Designing a minibinder against vibriobactin-specific isochorismatase

The starting design is a 63-residue minibinder with two helices and two strands. It pairs both strands with the backbone of its target, vibriobactin-specific isochorismatase, and lays its helices alongside. All structures here are computed, and every effect on binding is a call based on those predictions, with nothing measured.

Target sequence: MIWLDKTRYSAFAGTNLAILLKERNIEEVHLVGVCTDICILHTAVDAYNLGISTVIYANAVASFDAAGHDWALRHFEHTLGATVVK

Starting design: SEEEFVKEIEKLFDKFPDADGKAAIIAVTPNGRVKIALNREEARAARKEVVEELREALKELKQ

Here is the predicted structure of the unmutated complex.
């Protein structure tokens, strides 16, 4: 069981997440949690920049801001090339 | 709805993505913690705690 303490919005920031994923030959990450347009967004952007495929579960991410949530889901799919499961 | 949110997370942790061992689940919680499951066994071990933390996070968002 692996828990990491992140220091910024991205799960990669200030953690050994990238190293862990590389050691295990992980090529695809499945994201759930909060907030869609904050921590999830920043994490998905970092994964994109590392060449890691992302899958976002629209019903398993949430935000304070419905408009921000909807924008982020479109951004994941259309700009980051992520798979968004609805 | 809270129940759809929880059910989707439970489904993901129970069935773990089939990607020839190349998939991980990353759960981002509001308390600055990140849970990573690198395989099916880790996902099953973490399921209850992750679901409880994310259910609480969703309730706090909806207040």
């Amino acid at each position: 069981m692996i828990w990491l303490d992140k220091t910024r919005y991205s799960a990669f920031a200030g953690t050994n997440l990238a190293i862990l994923l590389k050691e295990r030959n992980i090529e695809e990450v499945h994201l759930v949690g909060v907030c869609t347009d904050i921590c999830i967004l920043h994490t998905a952007v970092d994964a994109y920049n590392l060449g890691i495929s992302t899958v976002i579960y629209a019903n398993a991410v949430a935000s304070f801001d419905a408009a921000g949530h909807d924008w982020a889901l479109r951004h994941f799919e259309h700009t980051l090339g992520a798979t968004v499961v609805k | 709805s809270e129940e759809e949110f929880v059910k989707e997370i439970e489904k993901l942790f129970d069935k773990f993505p089939d990607a020839d061992g190349k998939a991980a689940i990353i759960a981002v919680t509001p308390n600055g913690r990140v849970k990573i499951a690198l395989n099916r066994e880790e996902a099953r071990a973490a399921r209850k705690e992750v679901v409880e933390e994310l259910r609480e996070a969703l309730k706090e968002l909806k207040q």

The binder's first strand hydrogen-bonds along target E28 to V34, and its second along target I2 to K6. Its first helix rests against target Y57 and A60, and its second reaches target W3 and F64. Mutations always refer to the binder. Each variant is built on and compared with the template, the best design so far.

Problem. Binder F13 grazes target V32, A23 grazes target I26, E28 and H30, and L61 lies against target V34, A62, S63 and F64. Is predicted binding preserved, improved, or reduced following F13M/A23R/L61M?

Solution. Reduced. R23 forms a salt bridge with target E28, and M61 trades target A62 for C35. M13 makes no lasting contact, and binder E8 loses target Y57 and A60. A disturbed first helix may outweigh the new salt bridge.

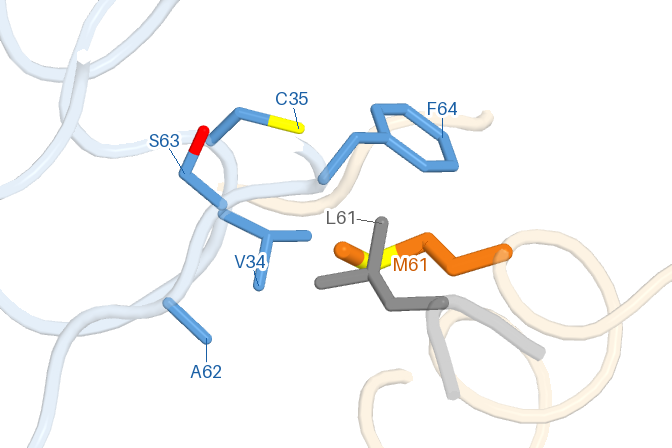
L61M beside target V34, C35, A62, S63 and F64, with the old side chain gray, the new one orange and target residues blue. The close-ups each come from a single predicted structure, whose polar contacts are dashed; the text goes by what most predictions agree on, which may be fewer bonds.

Problem. Binder I25 only brushes target H30, while L61 covers the patch around target F64. Categorise I25L/L61A by its predicted effect: affinity-enhancing, affinity-reducing, or affinity-neutral.

Solution. Affinity-reducing in the model. L25 settles against target H30, but A61 keeps only target F64. Alanine is probably too short to cover this patch.

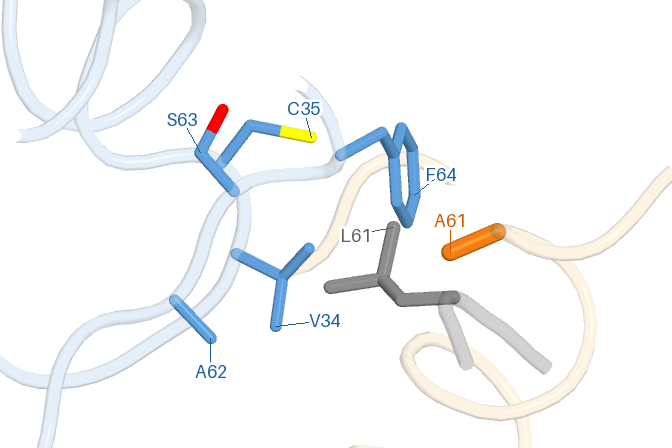
L61A with target V34, A62, S63 and F64.

Problem. Both on paired strands, binder V28 touches target C39 and I40, and I36 touches target L4 and L17. How is the computed thermodynamic favourability of binding affected by V28I/I36V?

Solution. It goes up, and this variant becomes the template. I28 also reaches target T43, while V36 keeps the old contacts. Both remain beta-branched, which suits a strand. The added carbon at 28 plausibly fills space against the target helix, though the mutations are not tested separately.

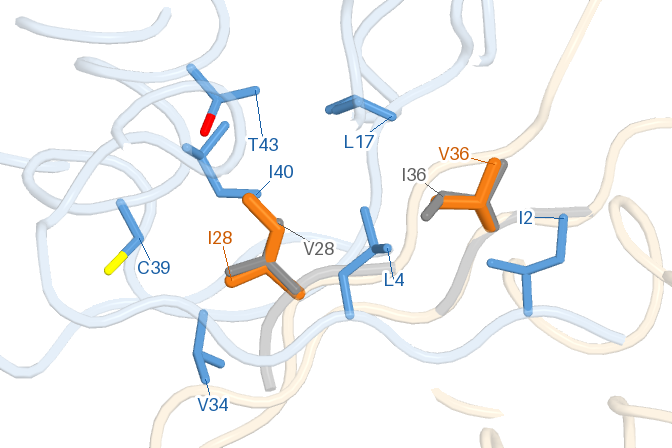
V28I and I36V among target L4, L17, C39, I40 and T43.

Problem. Binder K35 lies across target M1, I2 and W3 and hydrogen-bonds to the I2 backbone, while K62 has no stable partner. What is the predicted net effect on binding when the template is altered to give K35F/K62M?

Solution. No net effect, so the template stays. F35 keeps target M1 and W3 but gives up I2, and M62 finds no partner. Aromatic contact may offset the lost hydrogen bond.

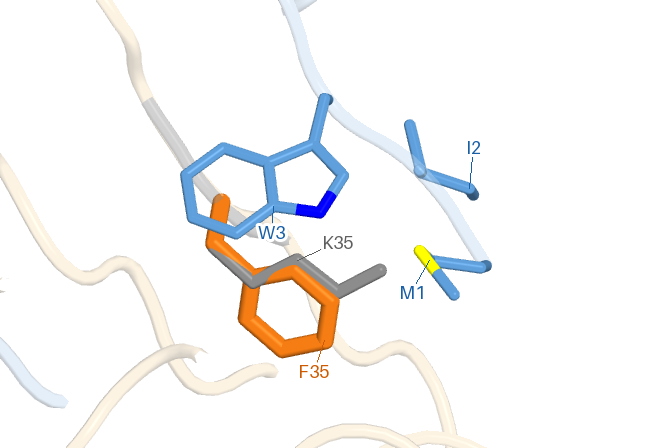
K35F with target M1, I2 and W3.

Problem. Binder E8 rests on target Y57, N59 and A60, and A23 skims target I26, E28 and H30. Is E8F/A23H predicted to hurt binding?

Solution. Yes, it hurts predicted binding. F8 keeps the same partners, and H23 hydrogen-bonds to target E28 and H30. Binder L12 and P17 lose target H30, so H23 may displace its neighbours, but the contacts give no clear explanation.

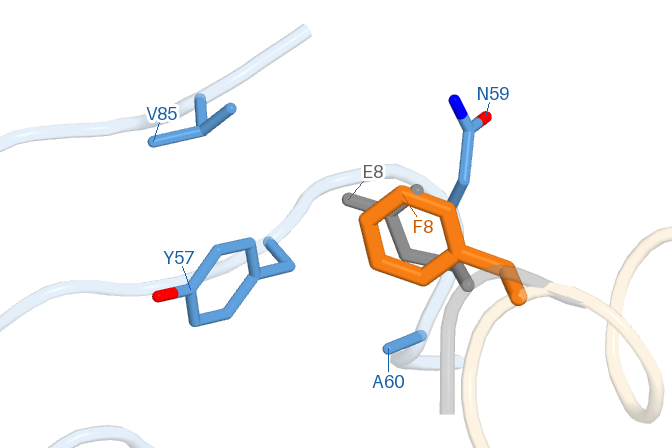
E8F with target Y57, N59, A60 and V85.

Problem. Binder E4 brushes target N59, A23 sits lightly by target E28, and K35 spans target M1 to W3. Is modelled binding preserved, improved, or reduced following E4A/A23R/K35F?

Solution. Preserved, and the template stays. A4 remains marginal, R23 again pairs with target E28, and F35 meets target M1 and W3. The salt bridge may earn little because charged groups must shed water to pair.

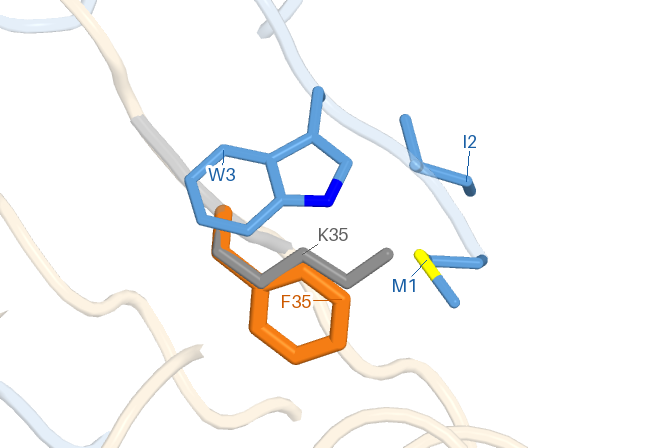
K35F beside target M1, I2 and W3.

Problem. Binder V34 bonds to the backbone of target L4 and touches target K6 and A11, while E42 touches target M1. Categorise the prediction for V34I/E42Y: affinity-enhancing, affinity-reducing, or affinity-neutral.

Solution. Affinity-neutral as modelled, so neither is kept. I34 adds side-chain contact with target L4, and Y42 reaches target I2. Binder V36 loses target L4 and L17, so the packing may simply be redistributed.

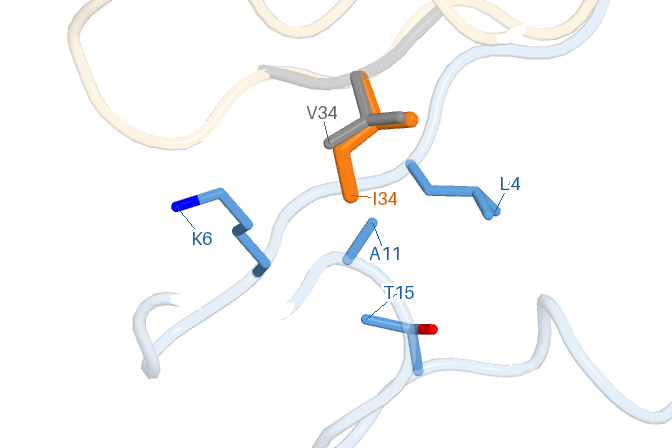
V34I with target L4, K6, A11 and T15.

Problem. Binder I25 grazes target H30, E42 meets target M1, and E49 meets target W3. How does I25V/E42Q/E49Q affect the computed favourability of binding?

Solution. It is unaffected, and the template stays. V25 and Q42 behave like their predecessors, while Q49 leaves target W3 and just skims M1. Neither negative charge appears essential.

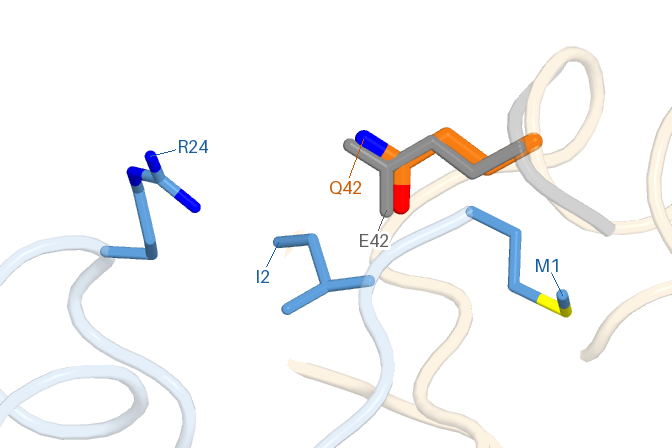
E42Q with target M1, I2 and R24.

Problem. Binder E8 touches target Y57, N59 and A60, K22 forms a salt bridge with target E27, and V34 touches target K6 and A11. What net effect on binding is predicted for E8V/K22Q/V34A?

Solution. No net effect, so none is carried forward. V8 loses target N59, Q22 loses the salt bridge, and A34 loses its side-chain contacts. The backbone hydrogen bonds at 22 and 34 survive, which suggests that they matter more than the side chains.

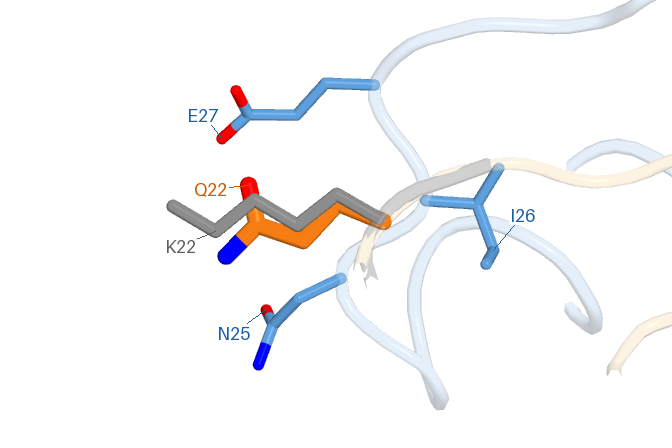
K22Q with target N25, I26 and E27.

Problem. Binder A24 sits against target I26 within the strand pairing, A46 touches target M1, and E53 grazes target W3. Is A24F/A46V/E53Y expected to hurt binding?

Solution. Yes, the predicted loss is large. V46 keeps target M1, and Y53 has no lasting partner. F24 extends to target L20, L21 and R24, while binder V36 loses target L17 and binder L38 loses target I26. The ring probably crowds a site suited to alanine, although the other mutations may contribute.

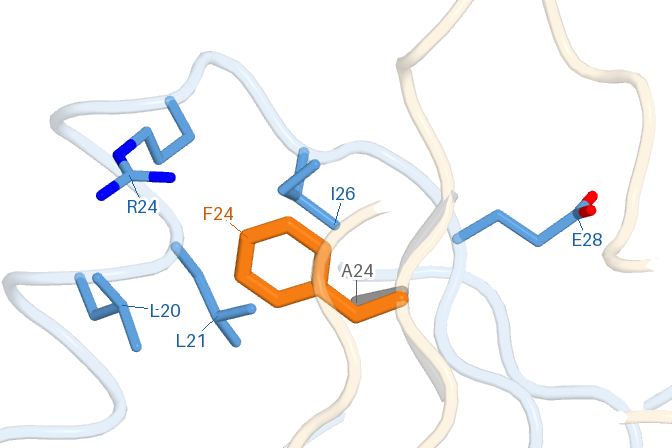
A24F with target L20, L21, R24, I26 and E28.

Problem. Binder I9 touches target A60, and K35 spans target M1 to W3. Is predicted binding preserved, improved, or reduced following I9L/K35F?

Solution. Preserved, and the template stays. L9 reaches target V32 as well as A60, while F35 again gives up target I2. Leucine seems an even exchange on this nonpolar patch.

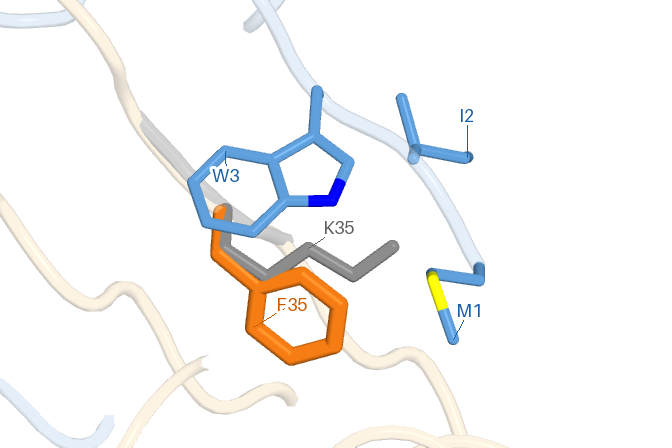
K35F near target M1, I2 and W3.

Problem. Binder L12 lies against target H30 and Y57, and L38 against target I2, R24 and I26. Categorise L12I/L38N by its computed effect: affinity-enhancing, affinity-reducing, or affinity-neutral.

Solution. Affinity-reducing by prediction. I12 keeps only target Y57, N38 keeps only target I26, and binder V36 loses target L4 and L17. A polar amide may suit the greasy surroundings of 38 poorly, and isoleucine is less comfortable in a helix than leucine.

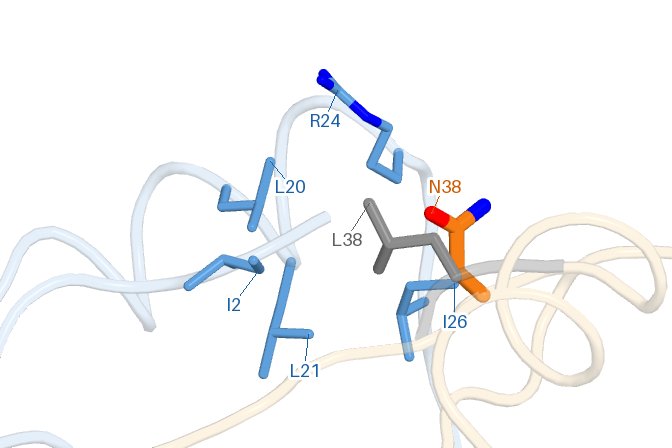
L38N with target I2, L20, L21, R24 and I26.

Problem. Binder K22 pairs with target E27, A46 touches target M1, and A57 grazes target V34. How is the modelled favourability of binding affected by K22V/A46N/A57L?

Solution. It goes down sharply. V22 keeps its backbone bonds but loses the salt bridge, N46 still touches target M1, and L57 presses against target V34. The variant with K22Q tolerated losing that bridge, so these contacts do not explain the drop. Enlarging the helix alanines may disturb the binder's own packing.

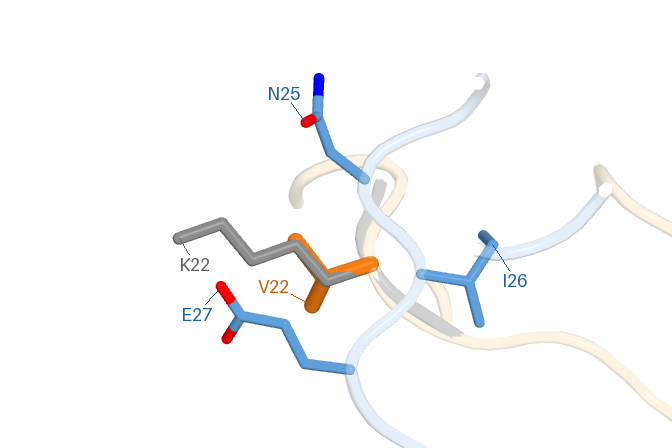
K22V with target N25, I26 and E27.

Problem. Binder T29 hardly reaches target W3, while K35 spans target M1 to W3. What is the predicted net effect on binding of T29F/K35H?

Solution. A net gain in predicted binding, making this the template. F29 and H35 both lie against target W3, and binder V36 picks up target I2. Flanking the tryptophan with rings plausibly buries more of its broad surface, though neither mutation can claim the gain alone.

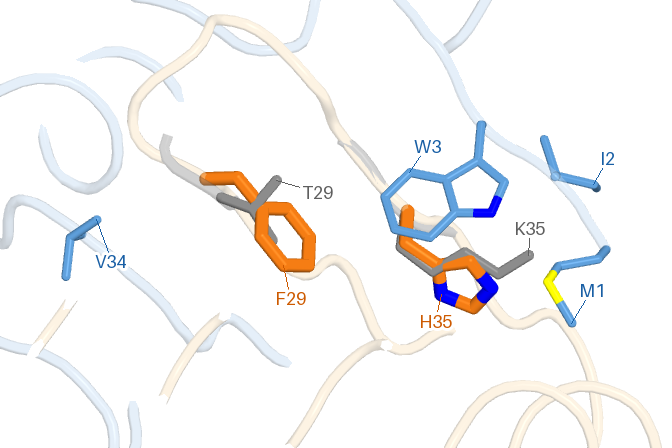
T29F and K35H with target M1, I2, W3 and V34.

Problem. Binder A23 skims target E28, and L38 touches target I2, L20, R24 and I26. Is A23R/L38P predicted to hurt binding?

Solution. No, predicted binding is essentially unchanged, and the template stays. R23 forms its salt bridge with target E28. P38 retains target I2 and R24, as asparagine did not, perhaps because proline is nonpolar and fits this loop.

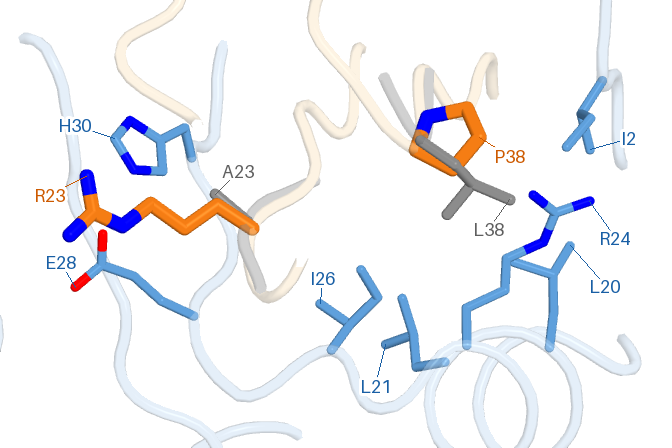
A23R and L38P with target I2, L20, R24, I26, E28 and H30.

Problem. Binder I9 touches target V32 and A60, L38 lies between target I2 and R24, and L58 grazes target A62. Is computed binding preserved, improved, or reduced following I9L/L38P/L58Y?

Solution. Improved, and this variant becomes the template. L9 keeps the same partners, P38 holds target I2 and R24, and Y58 rests firmly on target A62. Binder K22 loses its salt bridge. I9L and L38P each appeared in neutral variants, so the tyrosine's longer reach is a likely contributor, but no variant isolates it.

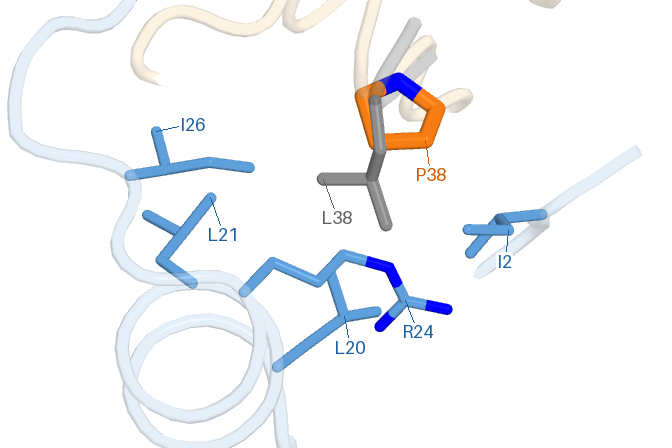
L38P with target I2, L20, L21, R24 and I26.

Problem. Binder V34 touches target K6 and A11, and E53 brushes target W3. Categorise the prediction for V34I/E53Q: affinity-enhancing, affinity-reducing, or affinity-neutral.

Solution. Affinity-neutral in the model, so the template stays. Q53 remains marginal. I34 again gains target L4 as binder V36 loses it, suggesting that these neighbours compete for one surface.

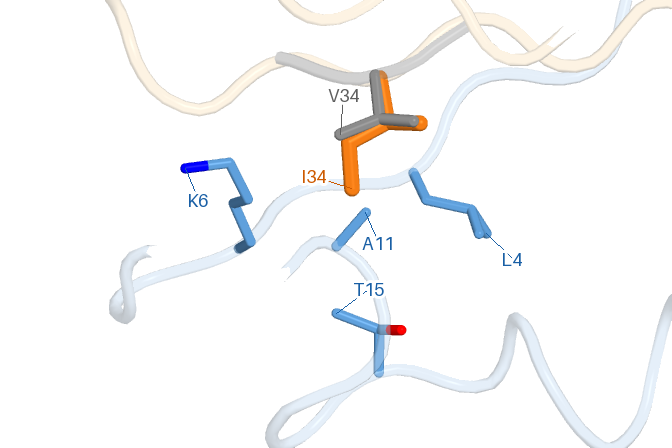
V34I beside target L4, K6, A11 and T15.

Problem. Binder I26 lies against target V29 and L31, I28 against target C39, I40 and T43, and R33 against target W3. How is the predicted favourability of binding affected by I26Y/I28S/R33V?

Solution. It falls steeply. Y26 leaves target L31 for L17 and L21. S28 adds a hydrogen bond to the target V34 backbone but loses the contacts with the target helix. V33 turns to target L4 and A11, and binder H35 loses target W3. The first strand stays paired, so disrupted nonpolar packing is the likely cost.

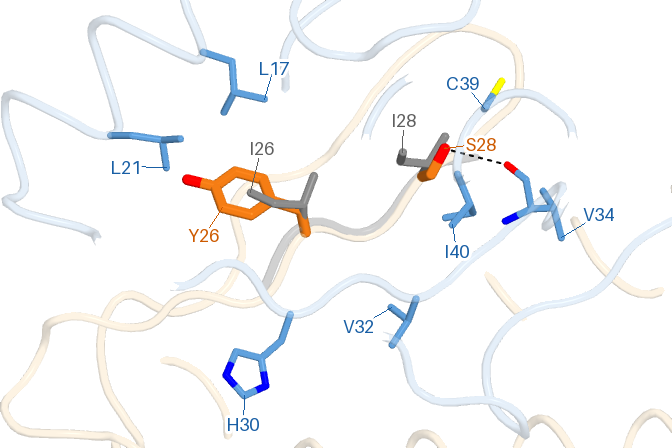
I26Y and I28S with target L17, L21, V32, V34, C39 and I40.

The best design carries I9L/V28I/T29F/K35H/I36V/L38P/L58Y. It is predicted to bind far better than the start, with a confidently modelled interface.

Final design: SEEEFVKELEKLFDKFPDADGKAAIIAIFPNGRVHVAPNREEARAARKEVVEELREAYKELKQ

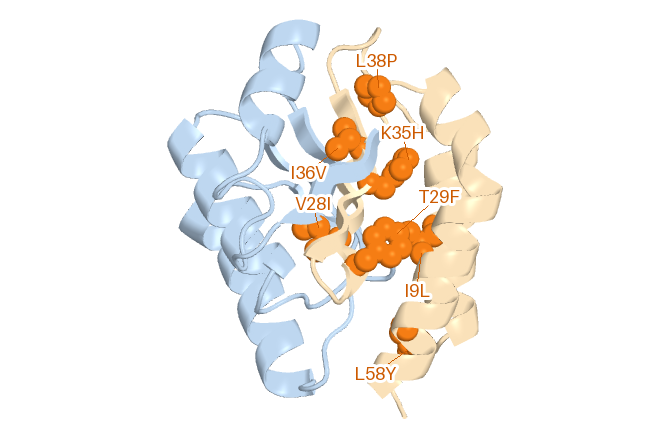
The final complex, with the target pale blue, the binder pale orange and side chains that differ from the start as orange spheres.

For this target, the predictions favour a binder that pairs its backbone with both target strands, through binder positions 22 to 28 and 32 to 36. They favour alanine at 24, isoleucine at 26 beside target V29 and L31, and isoleucine at 28 against target C39, I40 and T43. Rings at 29 and 35 suit target W3, with valine at 36 and leucine or proline at 38 near target I2. On the helices, F5, L9 and L12 cover the surface around target Y57 and A60, while Y58 and L61 cover target A62 to F64.

Salt bridges to target E27 and E28 bring no evident predicted benefit. The changes to avoid, each seen only alongside other mutations, are bulky rings at 8, 24 or 26, small polar residues at 28 or 38, larger replacements for the alanines at 46 and 57, and the loss of leucine at 61.